# Substitutions in a minibinder against a HIT family protein

The target was a HIT family protein from Phycisphaerae.

Target sequence: MSKHNLARPHDESCVFCRIVAGSIPCHRIYEDDLVLSFLDIGPVTPGHVLLIPKAHHATVMTAPPELMAELGRRLPKLARAVTQAVSCPACHVLLNSGVEAMQSVAHLHYHIIPRRLGDSFHVPWPAGKIDTATAQSLVARIGEILNEA

Starting binder sequence: GKEFKMTAKELRKELKKMGISPFAANDLLIEIMILLMFGDSMDDVEKKIKEVSKDSFSKHIEKIFKLLGGSSKESIESFLKNFLKF

This is the structural model for those sequences.
Amino acid sequence: MSKHNLARPHDESCVFCRIVAGSIPCHRIYEDDLVLSFLDIGPVTPGHVLLIPKAHHATVMTAPPELMAELGRRLPKLARAVTQAVSCPACHVLLNSGVEAMQSVAHLHYHIIPRRLGDSFHVPWPAGKIDTATAQSLVARIGEILNEA
Amino acid sequence: GKEFKMTAKELRKELKKMGISPFAANDLLIEIMILLMFGDSMDDVEKKIKEVSKDSFSKHIEKIFKLLGGSSKESIESFLKNFLKF
Repeated sequence: MSKHNLARPHDESCVFCRIVAGSIPCHRIYEDDLVLSFLDIGPVTPGHVLLIPKAHHATVMTAPPELMAELGRRLPKLARAVTQAVSCPACHVLLNSGVEAMQSVAHLHYHIIPRRLGDSFHVPWPAGKIDTATAQSLVARIGEILNEA
Repeated sequence: GKEFKMTAKELRKELKKMGISPFAANDLLIEIMILLMFGDSMDDVEKKIKEVSKDSFSKHIEKIFKLLGGSSKESIESFLKNFLKF
């Protein structure tokens, strides 16, 4: 019992964990020992897919780095396959961490969203400005935090 | 049939009365959406809802589904897509 629990974190209340367990269905497109990929049921464009770790981790900030590396290894082939399947020249790869970043399920997931000119998806990008003092302060604070690890 | 009568405000109020947090409600509503989309009929969906309602987290799912009842599968799907910001 304990050996099996050490291999993969799981949350019975998580809808993605229930998909991984097979308790509820999905449109699976790829699966291996570590990851599962399936169509988003509310696609923003045709071919919108999700890529998730099978292990339950809520956000990119709390996930093991080695797991994030394994997800990264699958991204290029999935993005290529998805964009080719719908004949799109481009895609977004998005990972929303936290409700403030519109994360709806607390099990980290990459979106792969095919894009073409004139499609129905519009992303506001209200670019701001940053002064030198603010930039220097942020660089110093971020560097300090990174070095504490 | 009949047009869907539940509003987003009313559903949030009912979920709050059940003691269900917005985060927990989100997972339950996504599960309902999946079962609706994969079900062949409302009878099939109701059967699946009862099956999944037997575990500890999903025990409220049948109650939530009943709040949405009386409407067509398509009306409930449309409502949930807007509510979940699909």

Every structure and every change in binding described here was computed rather than measured.

## Isoleucine 30 to threonine

This substitution was predicted to weaken binding sharply relative to the starting design, our first reference. Ile30, in the binder's second helix, had rested against the target's Val15. With threonine, no reliable pose emerged, perhaps because a smaller, polar side chain suited that hydrophobic spot poorly.

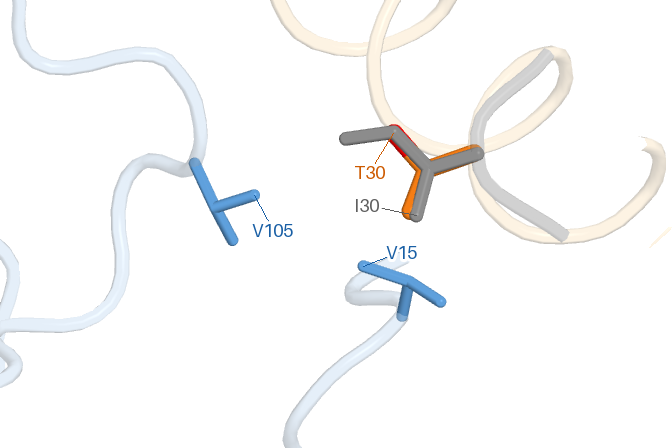
Isoleucine 30 to threonine near target Val15 and Val105, with the old side chain gray, the new orange and target residues blue. Throughout, dashed lines are the polar contacts of just the one model drawn; some don't hold up in repeat predictions, and the text doesn't count them.

## Aspartate 27 to glutamate, isoleucine 34 to alanine, phenylalanine 57 to proline

This candidate came out far behind in the prediction. Asp27 had touched the target's Val15, Ile34 its Pro25 and Ile41, and the loop residue Phe57 its Ser13. The complex could no longer be modelled confidently. Lost hydrophobic bulk was a plausible cause, but no substitution was isolated.

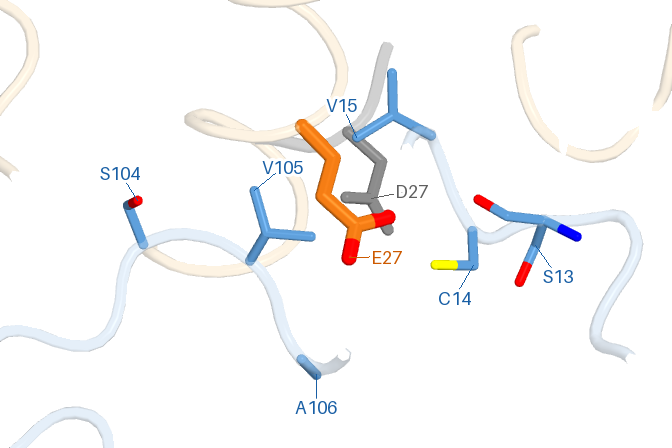
Aspartate 27 to glutamate, with target Ser13 to Val15 and Ser104 to Ala106.

## Aspartate 27 to asparagine, serine 53 to phenylalanine, lysine 85 to arginine

Together, these were predicted to boost binding, and the candidate became the reference. Where Asp27 had only packed against target Val15, Asn27 hydrogen-bonded to the backbone of Ser13 and Val15 and touched Cys14. Unlike a carboxylate, an amide can both donate and accept such bonds.

In the third helix, Phe53 reached target Ser13, which Ser53 had not held and Phe57 now released. Neither residue at position 85 made a lasting contact. The credit belonged to the set.

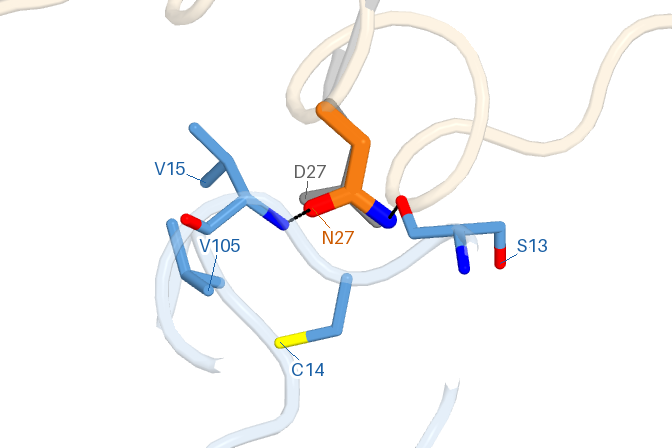
Aspartate 27 to asparagine beside target Ser13, Cys14, Val15 and Val105.

## Isoleucine 30 to phenylalanine, glutamate 31 to aspartate, phenylalanine 38 to histidine

The combination underperformed badly in silico. Along the second helix, Ile30 had met target Val15, Glu31 had touched Ile24 and formed a salt bridge with Arg18, and Phe38 had covered Pro25, Cys26 and His27. With no trustworthy pose, the effects could not be separated.

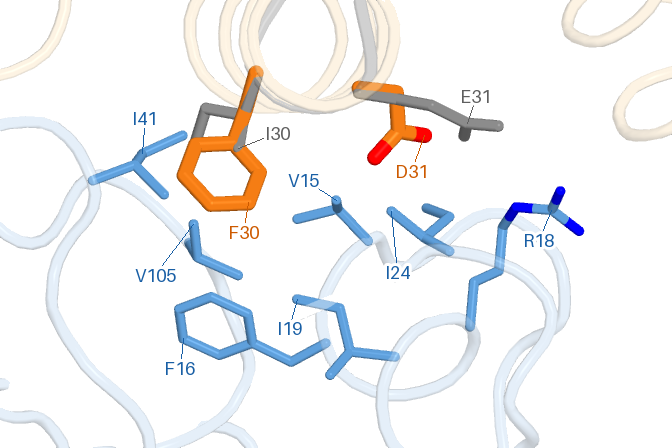
Isoleucine 30 to phenylalanine and glutamate 31 to aspartate, overlaid on the reference pose near target Val15, Arg18 and Ile24.

## Phenylalanine 38 to aspartate

Alone, this substitution was predicted to diminish binding greatly. Aspartate kept the contact with target Pro25 but lost Cys26 and His27. A short, charged side chain probably could not replace the ring's broad nonpolar face.

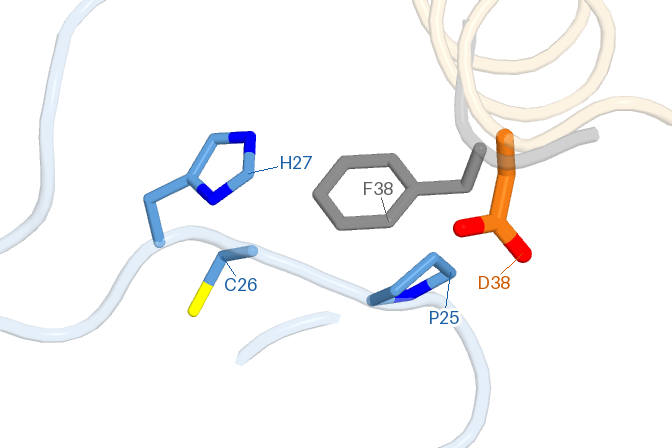
Phenylalanine 38 to aspartate beside target Pro25, Cys26 and His27.

## Asparagine 27 to glycine, methionine 33 to proline, phenylalanine 86 to leucine

This candidate fell far behind in the prediction and had no dependable pose. Asn27 had bonded to the target's backbone, Met33 had touched its Ile41, and the terminal Phe86 had grazed its Ser104. Glycine and proline both tend to destabilize helices, so the second helix itself may have suffered.

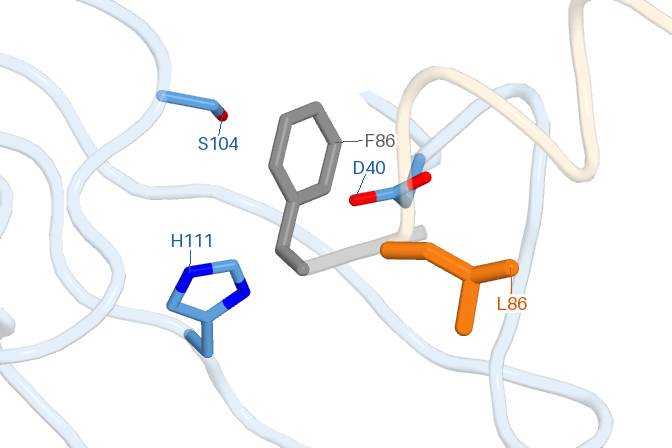
Phenylalanine 86 to leucine, overlaid on the reference pose near target Asp40, Ser104 and His111.

## Lysine 81 to arginine

Predicted binding was essentially unchanged. Lys81, in the fifth helix, had brushed target Ile41, and arginine brushed Gly42 as well, keeping the charge at a peripheral site. Binder Glu31 stopped packing against target Arg18, at no evident cost.

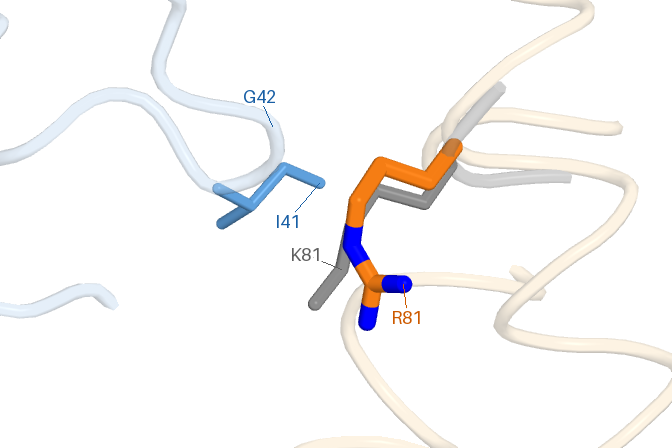
Lysine 81 to arginine near target Ile41 and Gly42.

## Phenylalanine 23 to tyrosine

This candidate drew level with the reference in silico. Both rings, in the second helix, lay against target Val99 and Ser104 to Ala106, though tyrosine lost Gln103. Binder Arg85 gained a backbone hydrogen bond to target Ser104, and Phe86 reached target Phe16 and Leu50, without evident benefit.

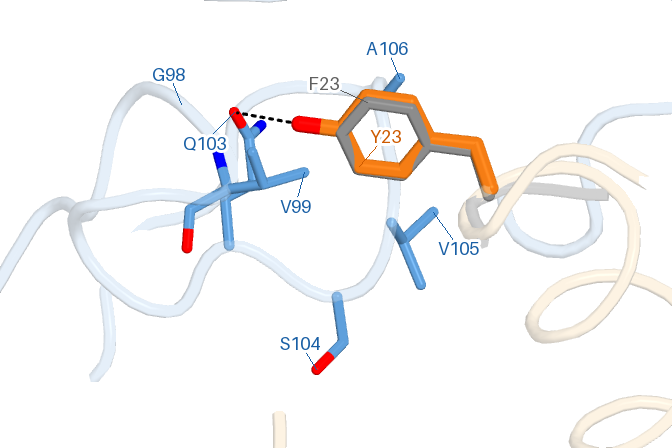
Phenylalanine 23 to tyrosine, with target Val99 and Gln103 to Ala106.

## Asparagine 26 to alanine, glutamate 31 to asparagine, phenylalanine 38 to isoleucine

These substitutions were predicted to weaken binding severely, and the pose became uncertain. They removed the amide that bonded to target Ser104's backbone, the charge paired with Arg18, and the ring over Pro25 to His27. Any of them could have contributed.

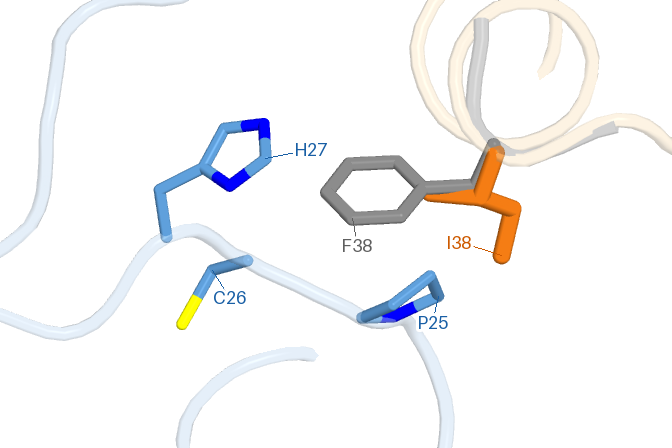
Phenylalanine 38 to isoleucine, overlaid on the reference pose beside target Pro25, Cys26 and His27.

## Isoleucine 30 to valine

Valine came out behind in the prediction. It still touched target Val15, while binder Glu31 lost its packing against target Arg18. Given threonine's larger setback, the site seemed to favor both isoleucine's nonpolar character and its extra carbon.

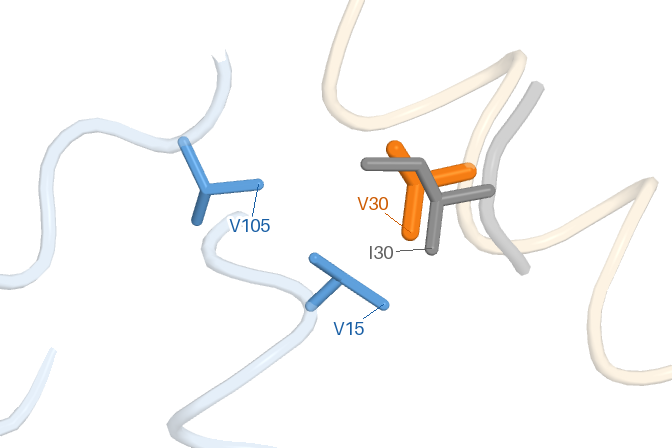
Isoleucine 30 to valine near target Val15 and Val105.

## Glutamate 31 to alanine

This substitution was predicted to strengthen binding greatly, and the candidate became the reference. Ala31 gave up the salt bridge with target Arg18 but still touched Ile24. Meanwhile, binder Val52 gained a backbone hydrogen bond to Arg18, Leu35 reached target Pro25, and Asn27 packed against target Val15. Asn26 lost its packing on target Ser104 but kept its hydrogen bond.

A small, helix-favoring side chain may have let the surfaces fit better, with Arg18 served by another partner. Aspartate and asparagine, both polar, had been tried here only alongside other substitutions.

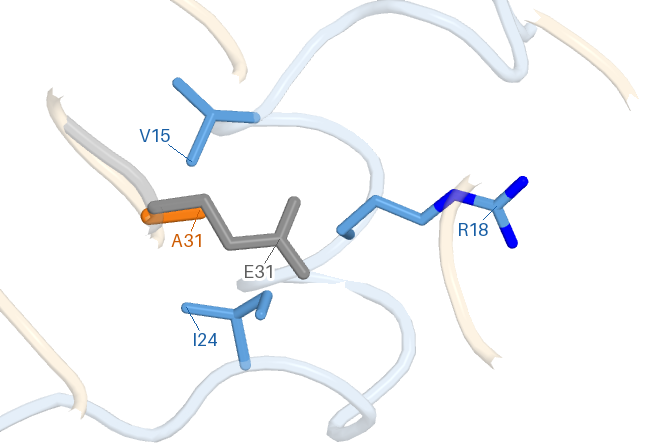
Glutamate 31 to alanine beside target Val15, Arg18 and Ile24.

## Valine 52 to isoleucine

The prediction showed no real change. Like valine, this third-helix isoleucine bonded through its backbone to target Arg18 and packed against Arg18, Ser23 and Ile24. Contact with Ile24 also shifted from binder Ala31 and Leu35 to Phe53, apparently an even trade.

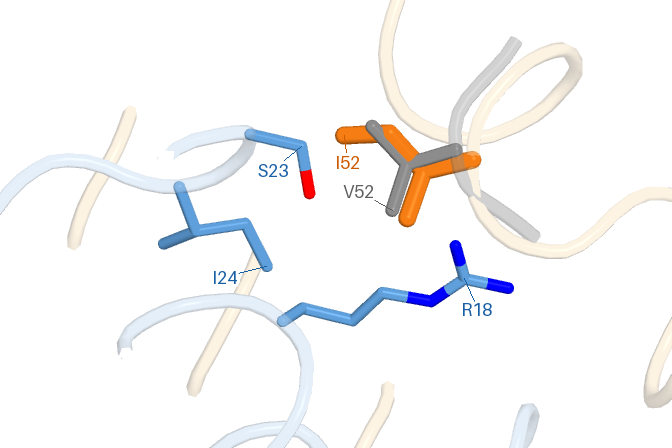
Valine 52 to isoleucine beside target Arg18, Ser23 and Ile24.

## Isoleucine 20 to leucine, phenylalanine 23 to tyrosine, valine 52 to isoleucine

This candidate matched the reference in silico. Loop position 20 stayed clear of the target, and Ile52 behaved as before. Phe23 had touched target Ser104 and Ala106, whereas Tyr23 spread further, hydrogen-bonding to Gln103 and the backbone of Val99. Those bonds may merely have repaid the cost of taking polar groups out of water.

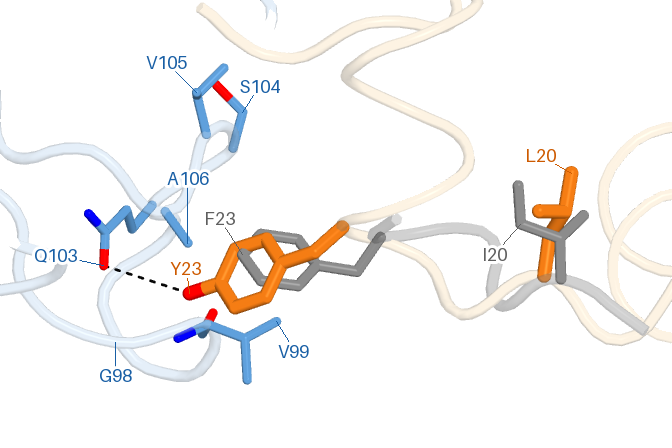
Phenylalanine 23 to tyrosine and isoleucine 20 to leucine, with target Val99 and Gln103 to Ala106.

## Phenylalanine 23 to tyrosine, methionine 37 to serine, serine 58 to aspartate

Predicted binding held steady. Tyr23 kept target Ala106 but not Ser104, and Ser37 only skimmed target Ile41, where methionine had packed. Loop position 58 had no stable contact either way. Met37 therefore seemed dispensable, at least in this combination.

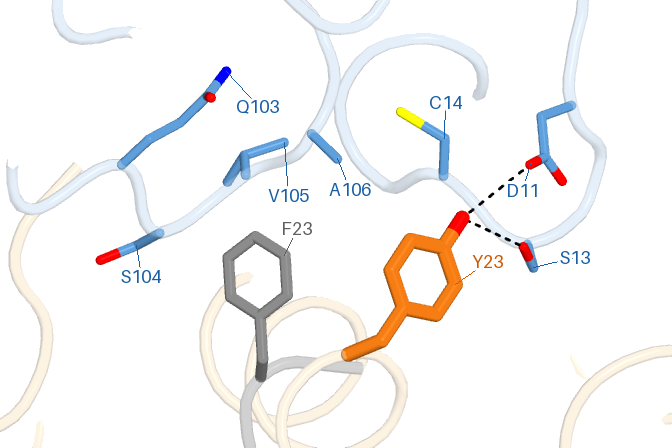
Phenylalanine 23 to tyrosine, with target Asp11, Ser13, Cys14 and Gln103 to Ala106.

## Phenylalanine 23 to tyrosine, methionine 33 to leucine, valine 52 to isoleucine

These came out even with the reference in the prediction. Tyr23 and Ile52 kept their predecessors' contacts, while Leu33 made only glancing contact with target Ile41, against which Met33 had packed. Binder Ile34 may have covered that residue adequately.

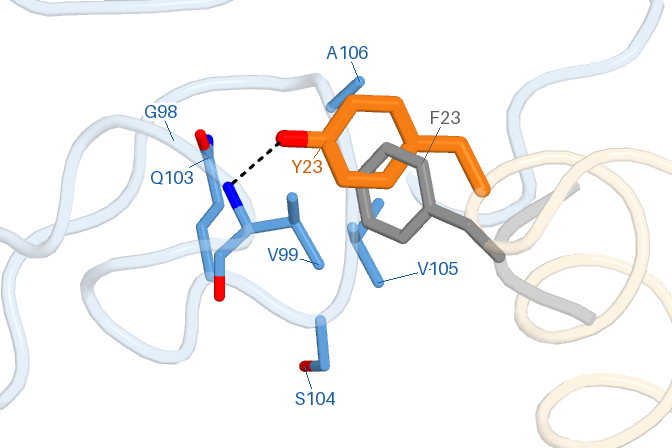
Phenylalanine 23 to tyrosine near target Gly98, Val99 and Gln103 to Ala106.

## Phenylalanine 86 to methionine

Methionine neither boosted nor diminished predicted binding appreciably. The binder's last residue traded a backbone hydrogen bond with target Ser104 for packing against Phe16 and Asp40, suggesting an adaptable tail.

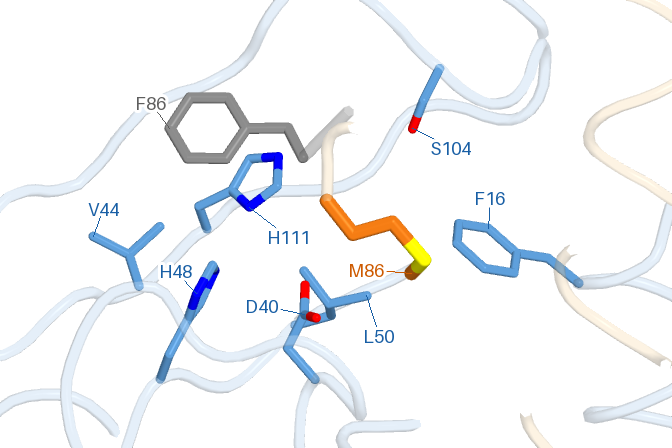
Phenylalanine 86 to methionine, with target residues including Phe16, Asp40 and Ser104.

## Valine 52 to tryptophan, phenylalanine 57 to asparagine, phenylalanine 86 to leucine

This candidate underperformed in silico. Trp52 retained valine's contacts, but Asn57 let go of target Ser13. Leu86 packed against target Asp40 and Ile41, its backbone bonding to His111 instead of Ser104. Binder Asn27 lost packing on target Ser13 and Val15, and Ala31 on Ile24, although Asn26 regained it on Ser104. A looser hold around Ser13 was one possible cause, but no substitution could be singled out.

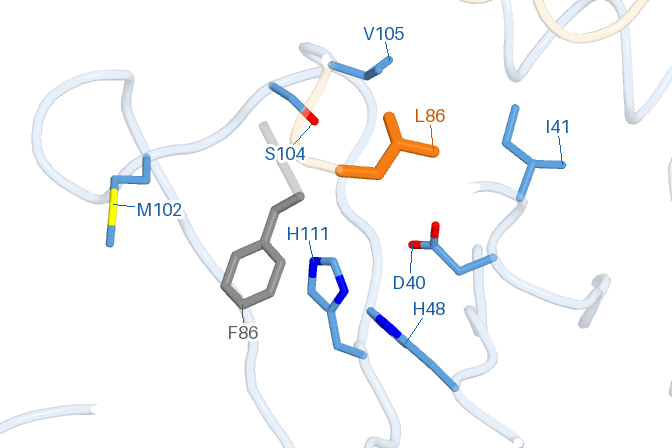
Phenylalanine 86 to leucine, with target residues including Asp40, Ile41, Ser104 and His111.

## Phenylalanine 23 to tyrosine

On the Ala31 reference, this substitution left predicted binding about the same. Tyrosine kept target Ser104 and Ala106 and added packing and a hydrogen bond with Gln103. The hydroxyl again appeared to offer no net advantage.

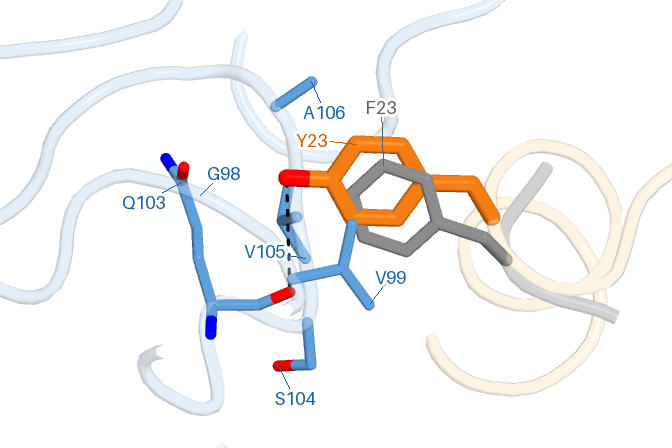
Phenylalanine 23 to tyrosine beside target Val99 and Gln103 to Ala106.

## The resulting design

The best design carried aspartate 27 to asparagine, glutamate 31 to alanine, serine 53 to phenylalanine and lysine 85 to arginine. It came out far ahead of the start in the prediction, with a confidently modelled interface.

Final binder sequence: GKEFKMTAKELRKELKKMGISPFAANNLLIAIMILLMFGDSMDDVEKKIKEVFKDSFSKHIEKIFKLLGGSSKESIESFLKNFLRF

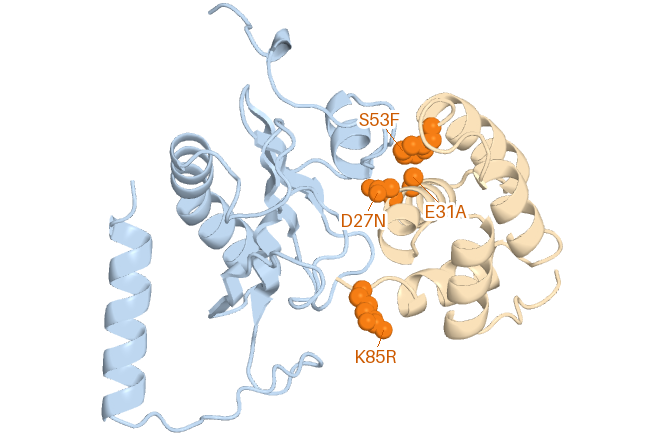
The whole final complex, target pale blue and binder pale orange, with side chains that differ from the start as orange spheres.

## What this target wants

The predictions favored a largely hydrophobic second helix, with Ile30 against target Val15, Phe38 over Pro25 to His27, and a small Ala31 beside Ile24 rather than a glutamate paired with Arg18. Binder Ile34 bridged target Ile24, Pro25 and Ile41, though it was never changed alone.

In the favored model, the amides of binder Asn26 and Asn27 bonded to the target's backbone at Ser104 and Val15. Valine or isoleucine at binder position 52 engaged target Arg18, Ser23 and Ile24, while Phe53 and Phe57 met Ser13. Either phenylalanine or tyrosine served at position 23, and positions 33, 37, 81 and 86 tolerated some change.

The predictions argued against a smaller or polar residue at binder position 30 and against aspartate at 38. Less directly, they discouraged glycine or proline in the second helix. Extra hydrogen bonds alone did not reliably improve predicted binding.